The binder covers a patch of strands and loops on bacterial large ribosomal subunit protein bL27, where exposed nonpolar groups lie between charged side chains. It is a helical minibinder of 94 residues that meets this surface with helices 3 and 4.

Target sequence: MATKKGGGTSGNGRKSNPKYLGNKKSDGERVKPGNIIVRQKGSKILSGEGTGMGKDFTIYAVEEGFVSFKSNVYNGKKSVLIKKRDL

Starting binder sequence: DNLFEQLYEAILKLVDLSSEVREKLRSIMENYFKKIKKAKEKGDKDELVDIIIDMMSQVMQILMDQIEDPKEAKETVKEVVEIFEDLRSKLLSQ

Backbone model:
Amino acid sequence: MATKKGGGTSGNGRKSNPKYLGNKKSDGERVKPGNIIVRQKGSKILSGEGTGMGKDFTIYAVEEGFVSFKSNVYNGKKSVLIKKRDL
Amino acid sequence: DNLFEQLYEAILKLVDLSSEVREKLRSIMENYFKKIKKAKEKGDKDELVDIIIDMMSQVMQILMDQIEDPKEAKETVKEVVEIFEDLRSKLLSQ
């Protein structure tokens, strides 16, 4: 007798978005130093002011504030930075 | 091997912690090392990396709660990241 095997809940972030990758903080979200903002395999999103990037391309806050994602006009990549106010 | 103790000692050098906070830190890290052991036994490298980053996030929160100076906090974040990057490298090379 199978218990419900919904599968979908056990496969969080499968296929198109591995469950361990992606934006861990949303635009406008408040963060503290050390909070993880983005997990990624490459430098798809670049680190801006108030953030740092680790050797594994994880982006983390180094300042308290609010997450802001911006598009880079030169290469189309996004950058993430920390603003002091949520506007 | 003393990887746990090496990590714990490295973290303790960053911030002066009360014995209560040190005990909490140790307990949390011990729990994560149990998860690390299981992930290594399964050979699931993606899970292992996620556990290491999650542990770093918990350790970071404990340390940042003890720091009032933003300049010190910024420096400490970078040091913690380096420590955990070294841990990740050691665990993945095994």

All structures and binding outcomes here are computed, and none has been measured. Each step makes replacements in the binder and is compared with the working design, the best so far, which at first is the starting sequence.

Step 1 combines D50A, I53P and A73P. In helix 3, D50 forms a salt bridge with target R39 and rests against target Y20, while I53 lies along R39; in helix 4, A73 meets target P33. The variant ranks far worse and has no reliable binding geometry. Prolines within both contact helices probably disturb the backbone, and alanine cannot keep the salt bridge.

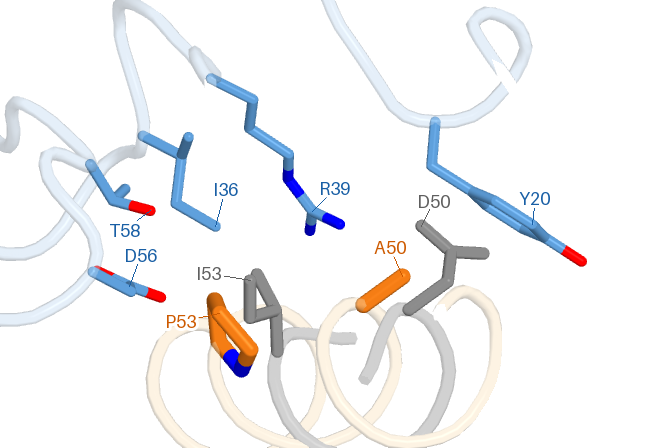
I53P and D50A near target Y20, R39 and D56, with old side chains gray, new ones orange and target residues blue. In every panel, a dashed line is a polar contact in that particular model; the discussion ignores those that don't recur across predictions.

Step 2 makes M64L, A73I and V81L. Binder M64 and A73 both touch target P33, and V81 sits against target Y60. The predicted loss is large, and the binder's placement becomes uncertain. All three positions stay nonpolar, so shape may be the difficulty, with extra bulk at 73 and 81 holding helix 4 off the surface.

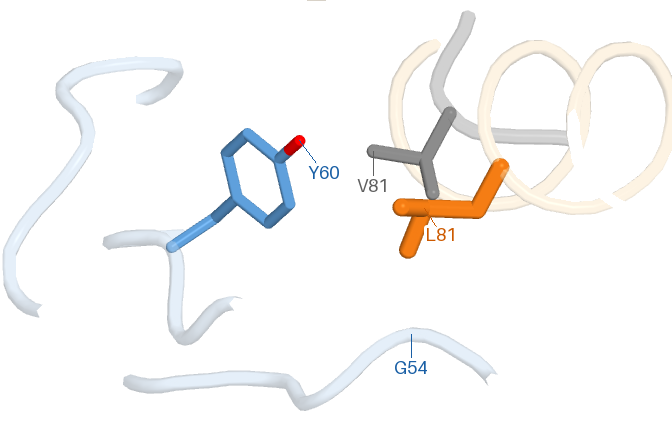
V81L beside target G54 and Y60.

Step 3 pairs K42E, at a helix 2 position with no lasting target contact, with V81A, which shortens the side chain on target Y60. This ranks far worse, with no dependable model of the complex. Either the charge reversal or the smaller nonpolar surface could contribute.

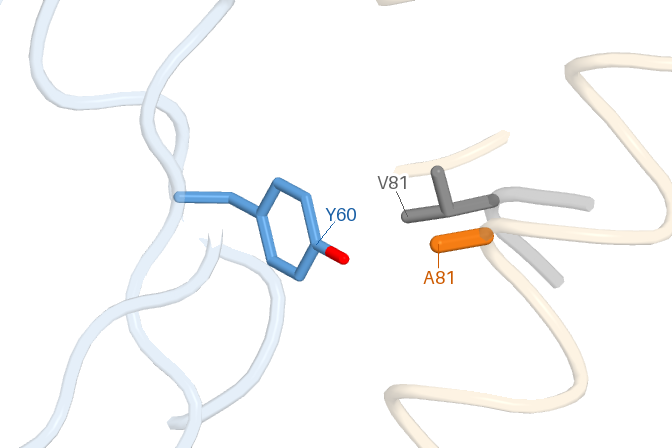
V81A next to target Y60.

Step 4 introduces K40L, S57A and A73R. Binder K40 makes no regular contact, S57 grazes target I36, and A73 touches target P33. The set is predicted to destabilize the complex severely, leaving its arrangement unresolved. A long, charged arginine may fit poorly where a methyl group met the proline ring.

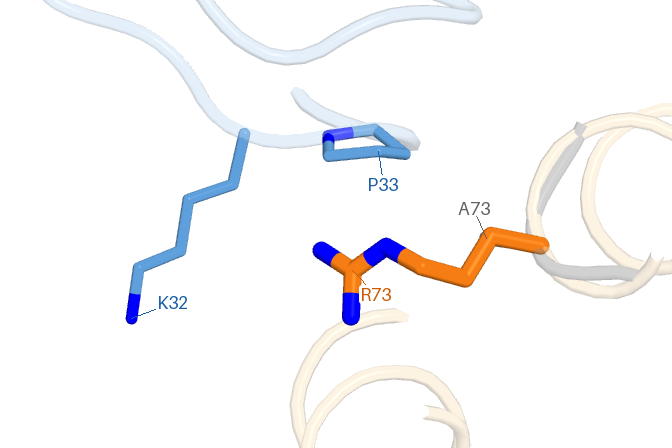
A73R near target K32 and P33, with the variant overlaid on the earlier design's pose.

Step 5 brings in V77D, E85Q and R88Q, all in helix 4. V77 nestles among target P33, G34 and Y60. E85 lies against target G54 and K55 and hydrogen-bonds to the K55 backbone, while R88 brushes target D56. The variant ranks far worse and cannot be placed with confidence. The likeliest cost is burying aspartate in the nonpolar site that valine fills.

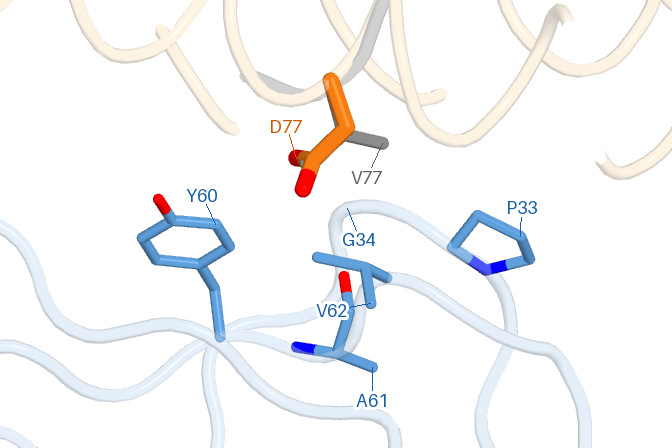
V77D among target P33, G34 and Y60, superposed on the earlier design's pose.

Step 6 tests E47F and M60R in helix 3. E47 has no stable partner on the target, and M60 covers target G34. The pair is predicted to be very damaging, and no trustworthy interface emerges. Glycine offers no side chain to balance a charge, so arginine may be poorly accommodated over it.

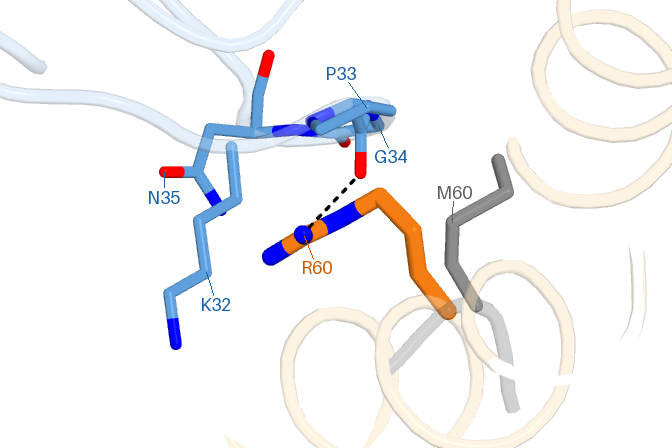
M60R by target K32, P33, G34 and N35.

Step 7 consists of D46S, M64E and D65A. Binder D46 touches target Y20, M64 touches target P33, and D65 has no consistent contact. The result is a large predicted loss, with the binding mode in doubt. Glutamate is plausibly a poor substitute for methionine against the nonpolar proline ring.

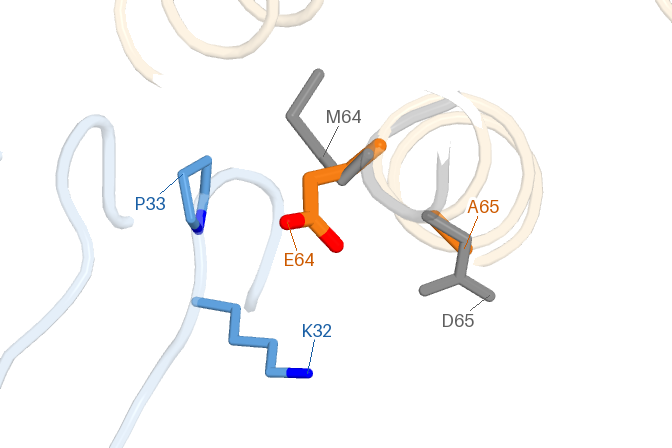
M64E and D65A near target K32 and P33.

Step 8 combines M60F, V81A and E85D. M60 covers target G34 and V81 meets target Y60, while E85 bonds to the backbone of target K55, close to the like charge of target D56. The combination is predicted to stabilize the complex and becomes the working design.

Binder F60 reaches target I36 as well as G34, A81 still touches Y60, and D85 keeps both the hydrogen bond and the acidic neighbor. Elsewhere, binder D46 gains a salt bridge with target K41, and V77 extends to target V62. The ring may fill more of the surface while the two shorter side chains let helix 4 settle, though no replacement can be credited alone. V81A also appears in step 3, so its effect seems to depend on the accompanying changes.

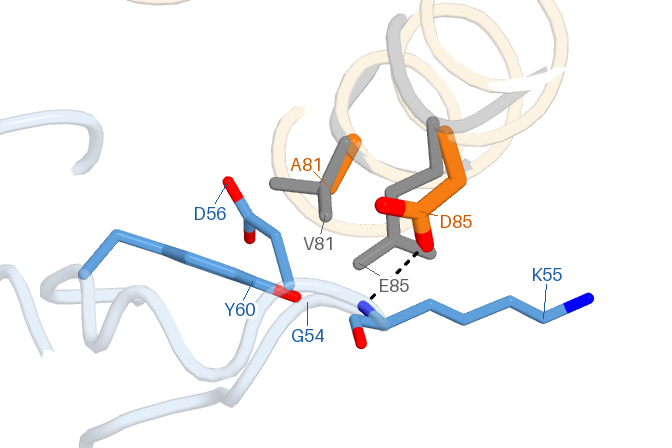
E85D and V81A beside target G54, K55, D56 and Y60, with the old binder overlaid on the new pose.

Step 9 applies M56V and V77R. Binder M56 only skims target I36, whereas V77 contacts target P33, G34, Y60 and V62. This ranks far worse and yields no credible placement. As in step 5, the likely trouble is a charge at the nonpolar center of the interface, this time a positive one.

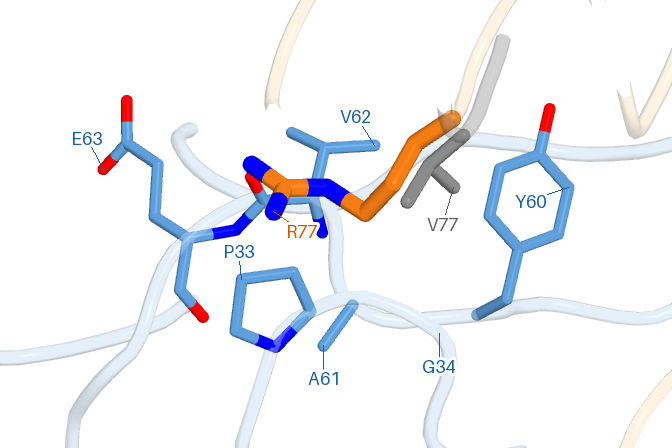
V77R amid target P33, G34, Y60 and V62, set onto the earlier design's pose.

Step 10 makes E47A and D50I. E47 lacks a regular partner, and D50 touches target Y20 and pairs with target R39. The variant ranks worse. A47 likewise makes no lasting contact, and I50 keeps Y20 but gives up the salt bridge. Binder D54 now pairs with R39, apparently without making up for the acid lost at 50.

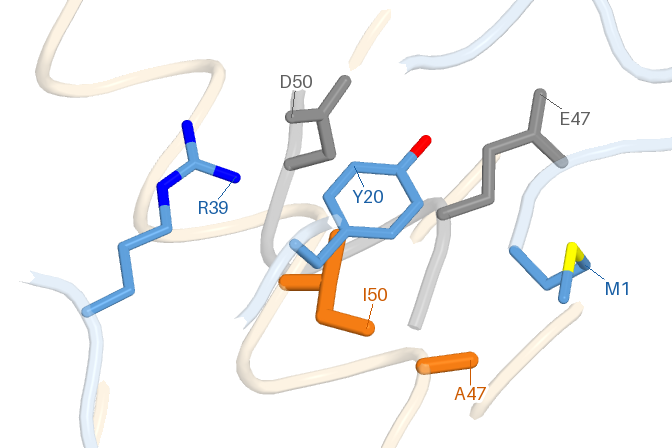
D50I and E47A with target M1, Y20 and R39.

Step 11 introduces V49D, K74Y and D85W. V49 lightly touches target R39 and D56, K74 lies on target V62 and forms a salt bridge with target E63, and D85 bonds to the target K55 backbone. The predicted loss is large, and the model finds no settled arrangement. Tyrosine cannot keep the salt bridge, tryptophan may crowd the loop, and the new aspartate could repel target D56.

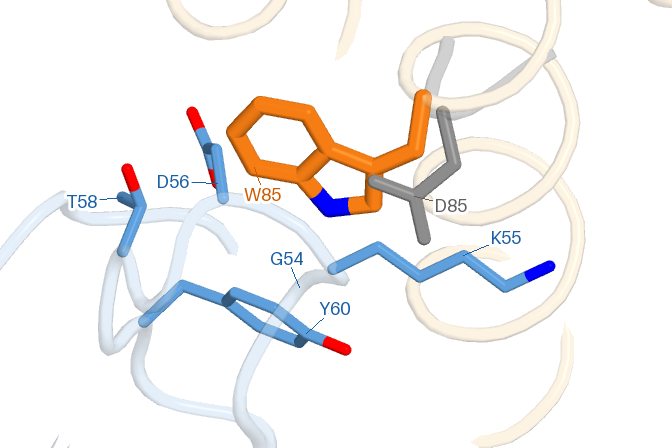
D85W by target G54, K55 and D56, superposed on the earlier design's pose.

Step 12 pairs M64F, at the contact with target P33, with D85E, which restores the original residue beside target G54 and K55. The pair is predicted to be strongly damaging, with no reliable interface to inspect. Glutamate is compatible with the starting complex, so either the rigid ring fits badly at 64 or the longer acid no longer suits the altered interface.

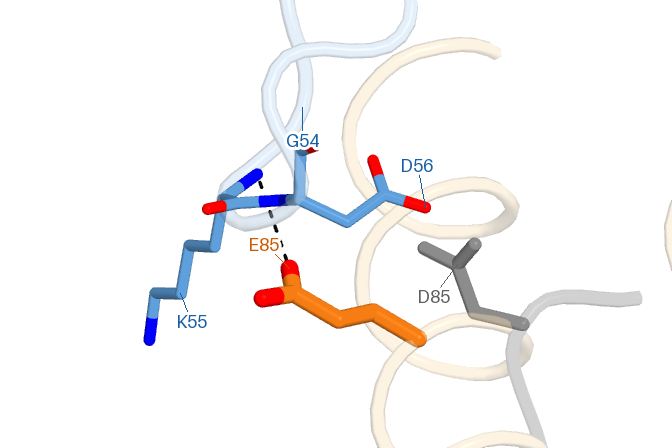
D85E beside target G54, K55 and D56.

Step 13 tests I53T, F60M and R88Q. I53 rests on target R39, F60 spans target G34 and I36, and R88 now lies against target K55 and D56. The variant ranks far worse. T53 touches target I36 and R39 and hydrogen-bonds to target D56, but M60 retains only G34 and Q88 only D56. Binder A73 also leaves target P33, and D85 moves away from D56. Losing the ring and the positive charge may outweigh the new hydrogen bond.

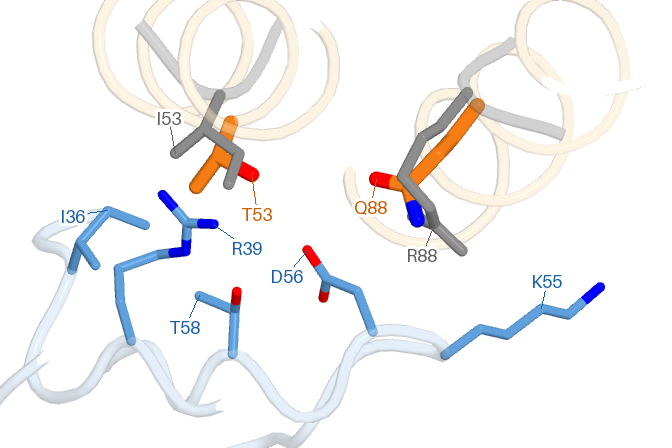
I53T and R88Q near target I36, R39, K55 and D56.

Step 14 brings D50N, K78S and A81R. D50 pairs with target R39 and touches target Y20, K78 grazes target V62, and A81 meets target Y60. This is predicted to destabilize the complex greatly, and its geometry is uncertain. Asparagine lacks the charge for the salt bridge, and arginine probably needs more room than position 81 offers.

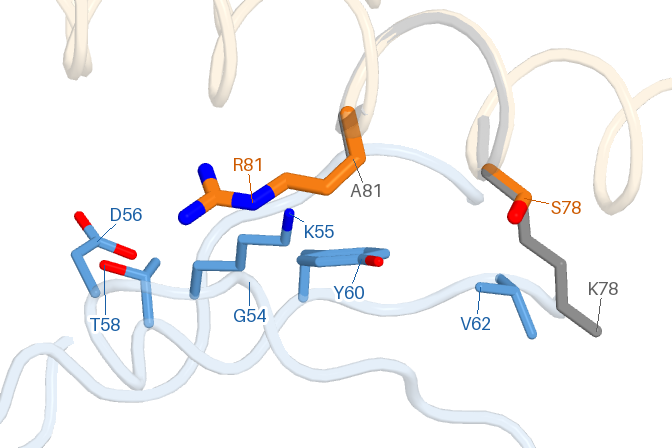
A81R and K78S near target Y60 and V62, overlaid on the earlier design's pose.

Step 15 makes V49Y and D85Y. V49 has slight contact with target R39 and D56, and D85 lies against target G54 and K55. The variant ranks far worse and lacks a well-defined binding mode. Two large rings may overfill the space around this loop and cost the backbone hydrogen bond.

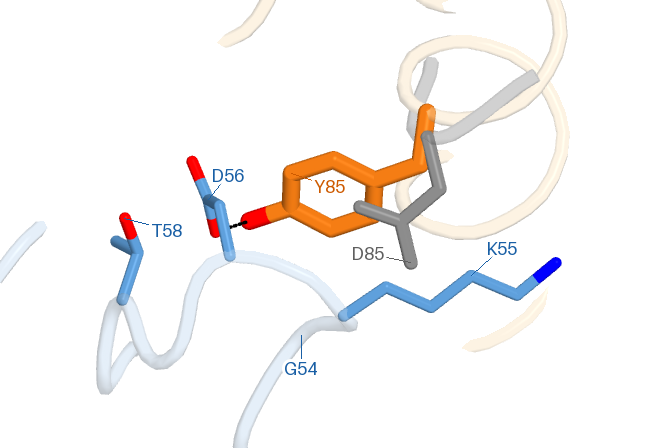
D85Y next to target G54, K55, D56 and T58.

Step 16 combines K78N, at a marginal contact with target V62, and D85P, at the hydrogen bond to target K55. A large predicted loss follows, with no convincing placement. Proline has no side-chain group to accept that bond and may also kink helix 4.

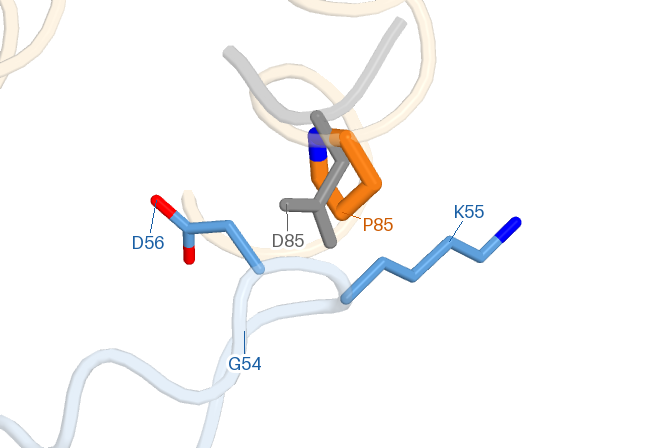
D85P by target G54, K55 and D56, set onto the earlier design's pose.

Step 17 applies D46H, S57I and K78V. D46 forms a salt bridge with target K41, while S57 and K78 only brush target I36 and V62, respectively. The set is predicted to be very damaging, and the interface is left unresolved. Histidine removes the negative charge facing K41, and isoleucine may crowd I36.

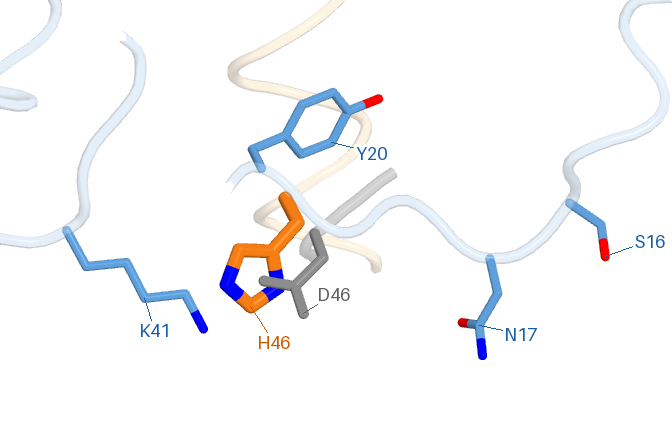
D46H near target N17, Y20 and K41.

Step 18 pairs I53T and Q58E in helix 3. I53 lies along target R39, and Q58 has no lasting target contact. The pair is predicted to be advantageous and is carried forward as the working design.

T53 keeps R39, adds target T58 and hydrogen-bonds to target D56, while E58 still has no steady partner. Binder D54 gains a salt bridge with R39, S57 closes on target I36, and F60 reaches target Y60. A small side chain with a hydroxyl plausibly suits this polar spot and lets the helix sit closer. Unlike step 13, which also contains I53T, this variant retains F60 and R88. Q58E may contribute too, for instance through attraction to the positively charged target.

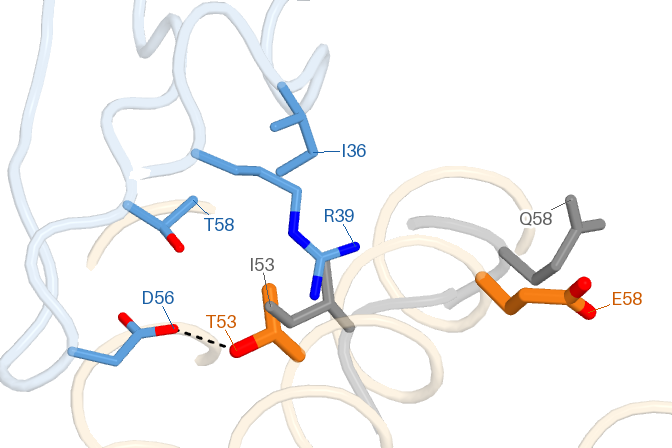
I53T and Q58E with target I36, R39, D56 and T58.

Step 19 introduces D54G and M56F. Binder D54 pairs with target R39, and binder M56 grazes target I36. The variant ranks far worse, without a dependable structure for the complex. Glycine removes the salt bridge and tends to loosen a helix, and the added ring may not fit.

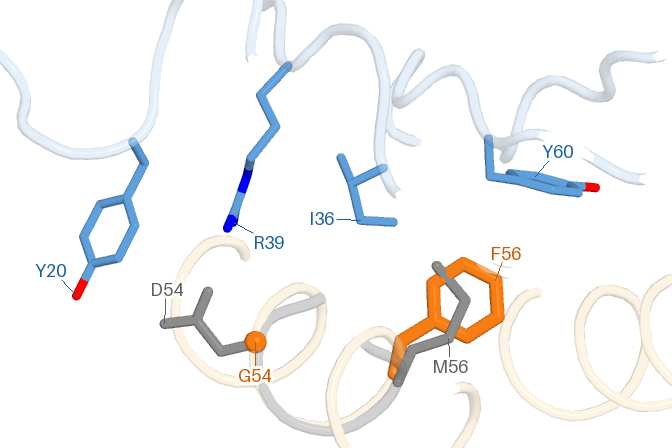
D54G and M56F near target I36, R39 and Y60, superposed on the earlier design's pose.

The best design overall comes from step 18 and carries I53T, Q58E, M60F, V81A and E85D. It ranks better than the start, and its interface is predicted with confidence.

Final binder sequence: DNLFEQLYEAILKLVDLSSEVREKLRSIMENYFKKIKKAKEKGDKDELVDIITDMMSEVFQILMDQIEDPKEAKETVKEVAEIFDDLRSKLLSQ

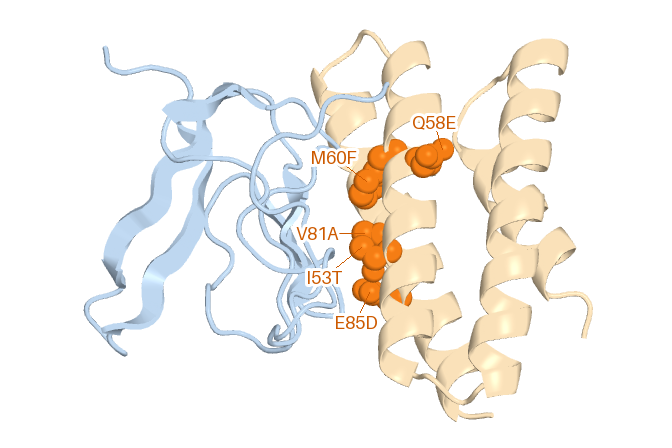
The whole final complex, with the target pale blue, the binder pale orange and side chains that differ from the start as orange spheres.

The predictions favor a closely fitted nonpolar center over target P33, G34, I36, Y60 and V62. The binder supplies it with an aromatic ring at 60, methionine at 64, valine at 77 and small side chains at 57, 73 and 81.

Around that center, they favor complementary polar groups. Binder D46 pairs with target K41, D50 and D54 with target R39, K74 with target E63, and R88 with target D56. Threonine at 53 hydrogen-bonds to target D56, and a short acid at 85 to the backbone of target K55.

The predictions disfavor charges at binder positions 60, 64, 73, 77 and 81, added bulk at 49, 73, 81 and 85, prolines in the contact helices, and removal of the acids facing target R39 and K41. Because every step changes several residues, these preferences are inferred from combinations.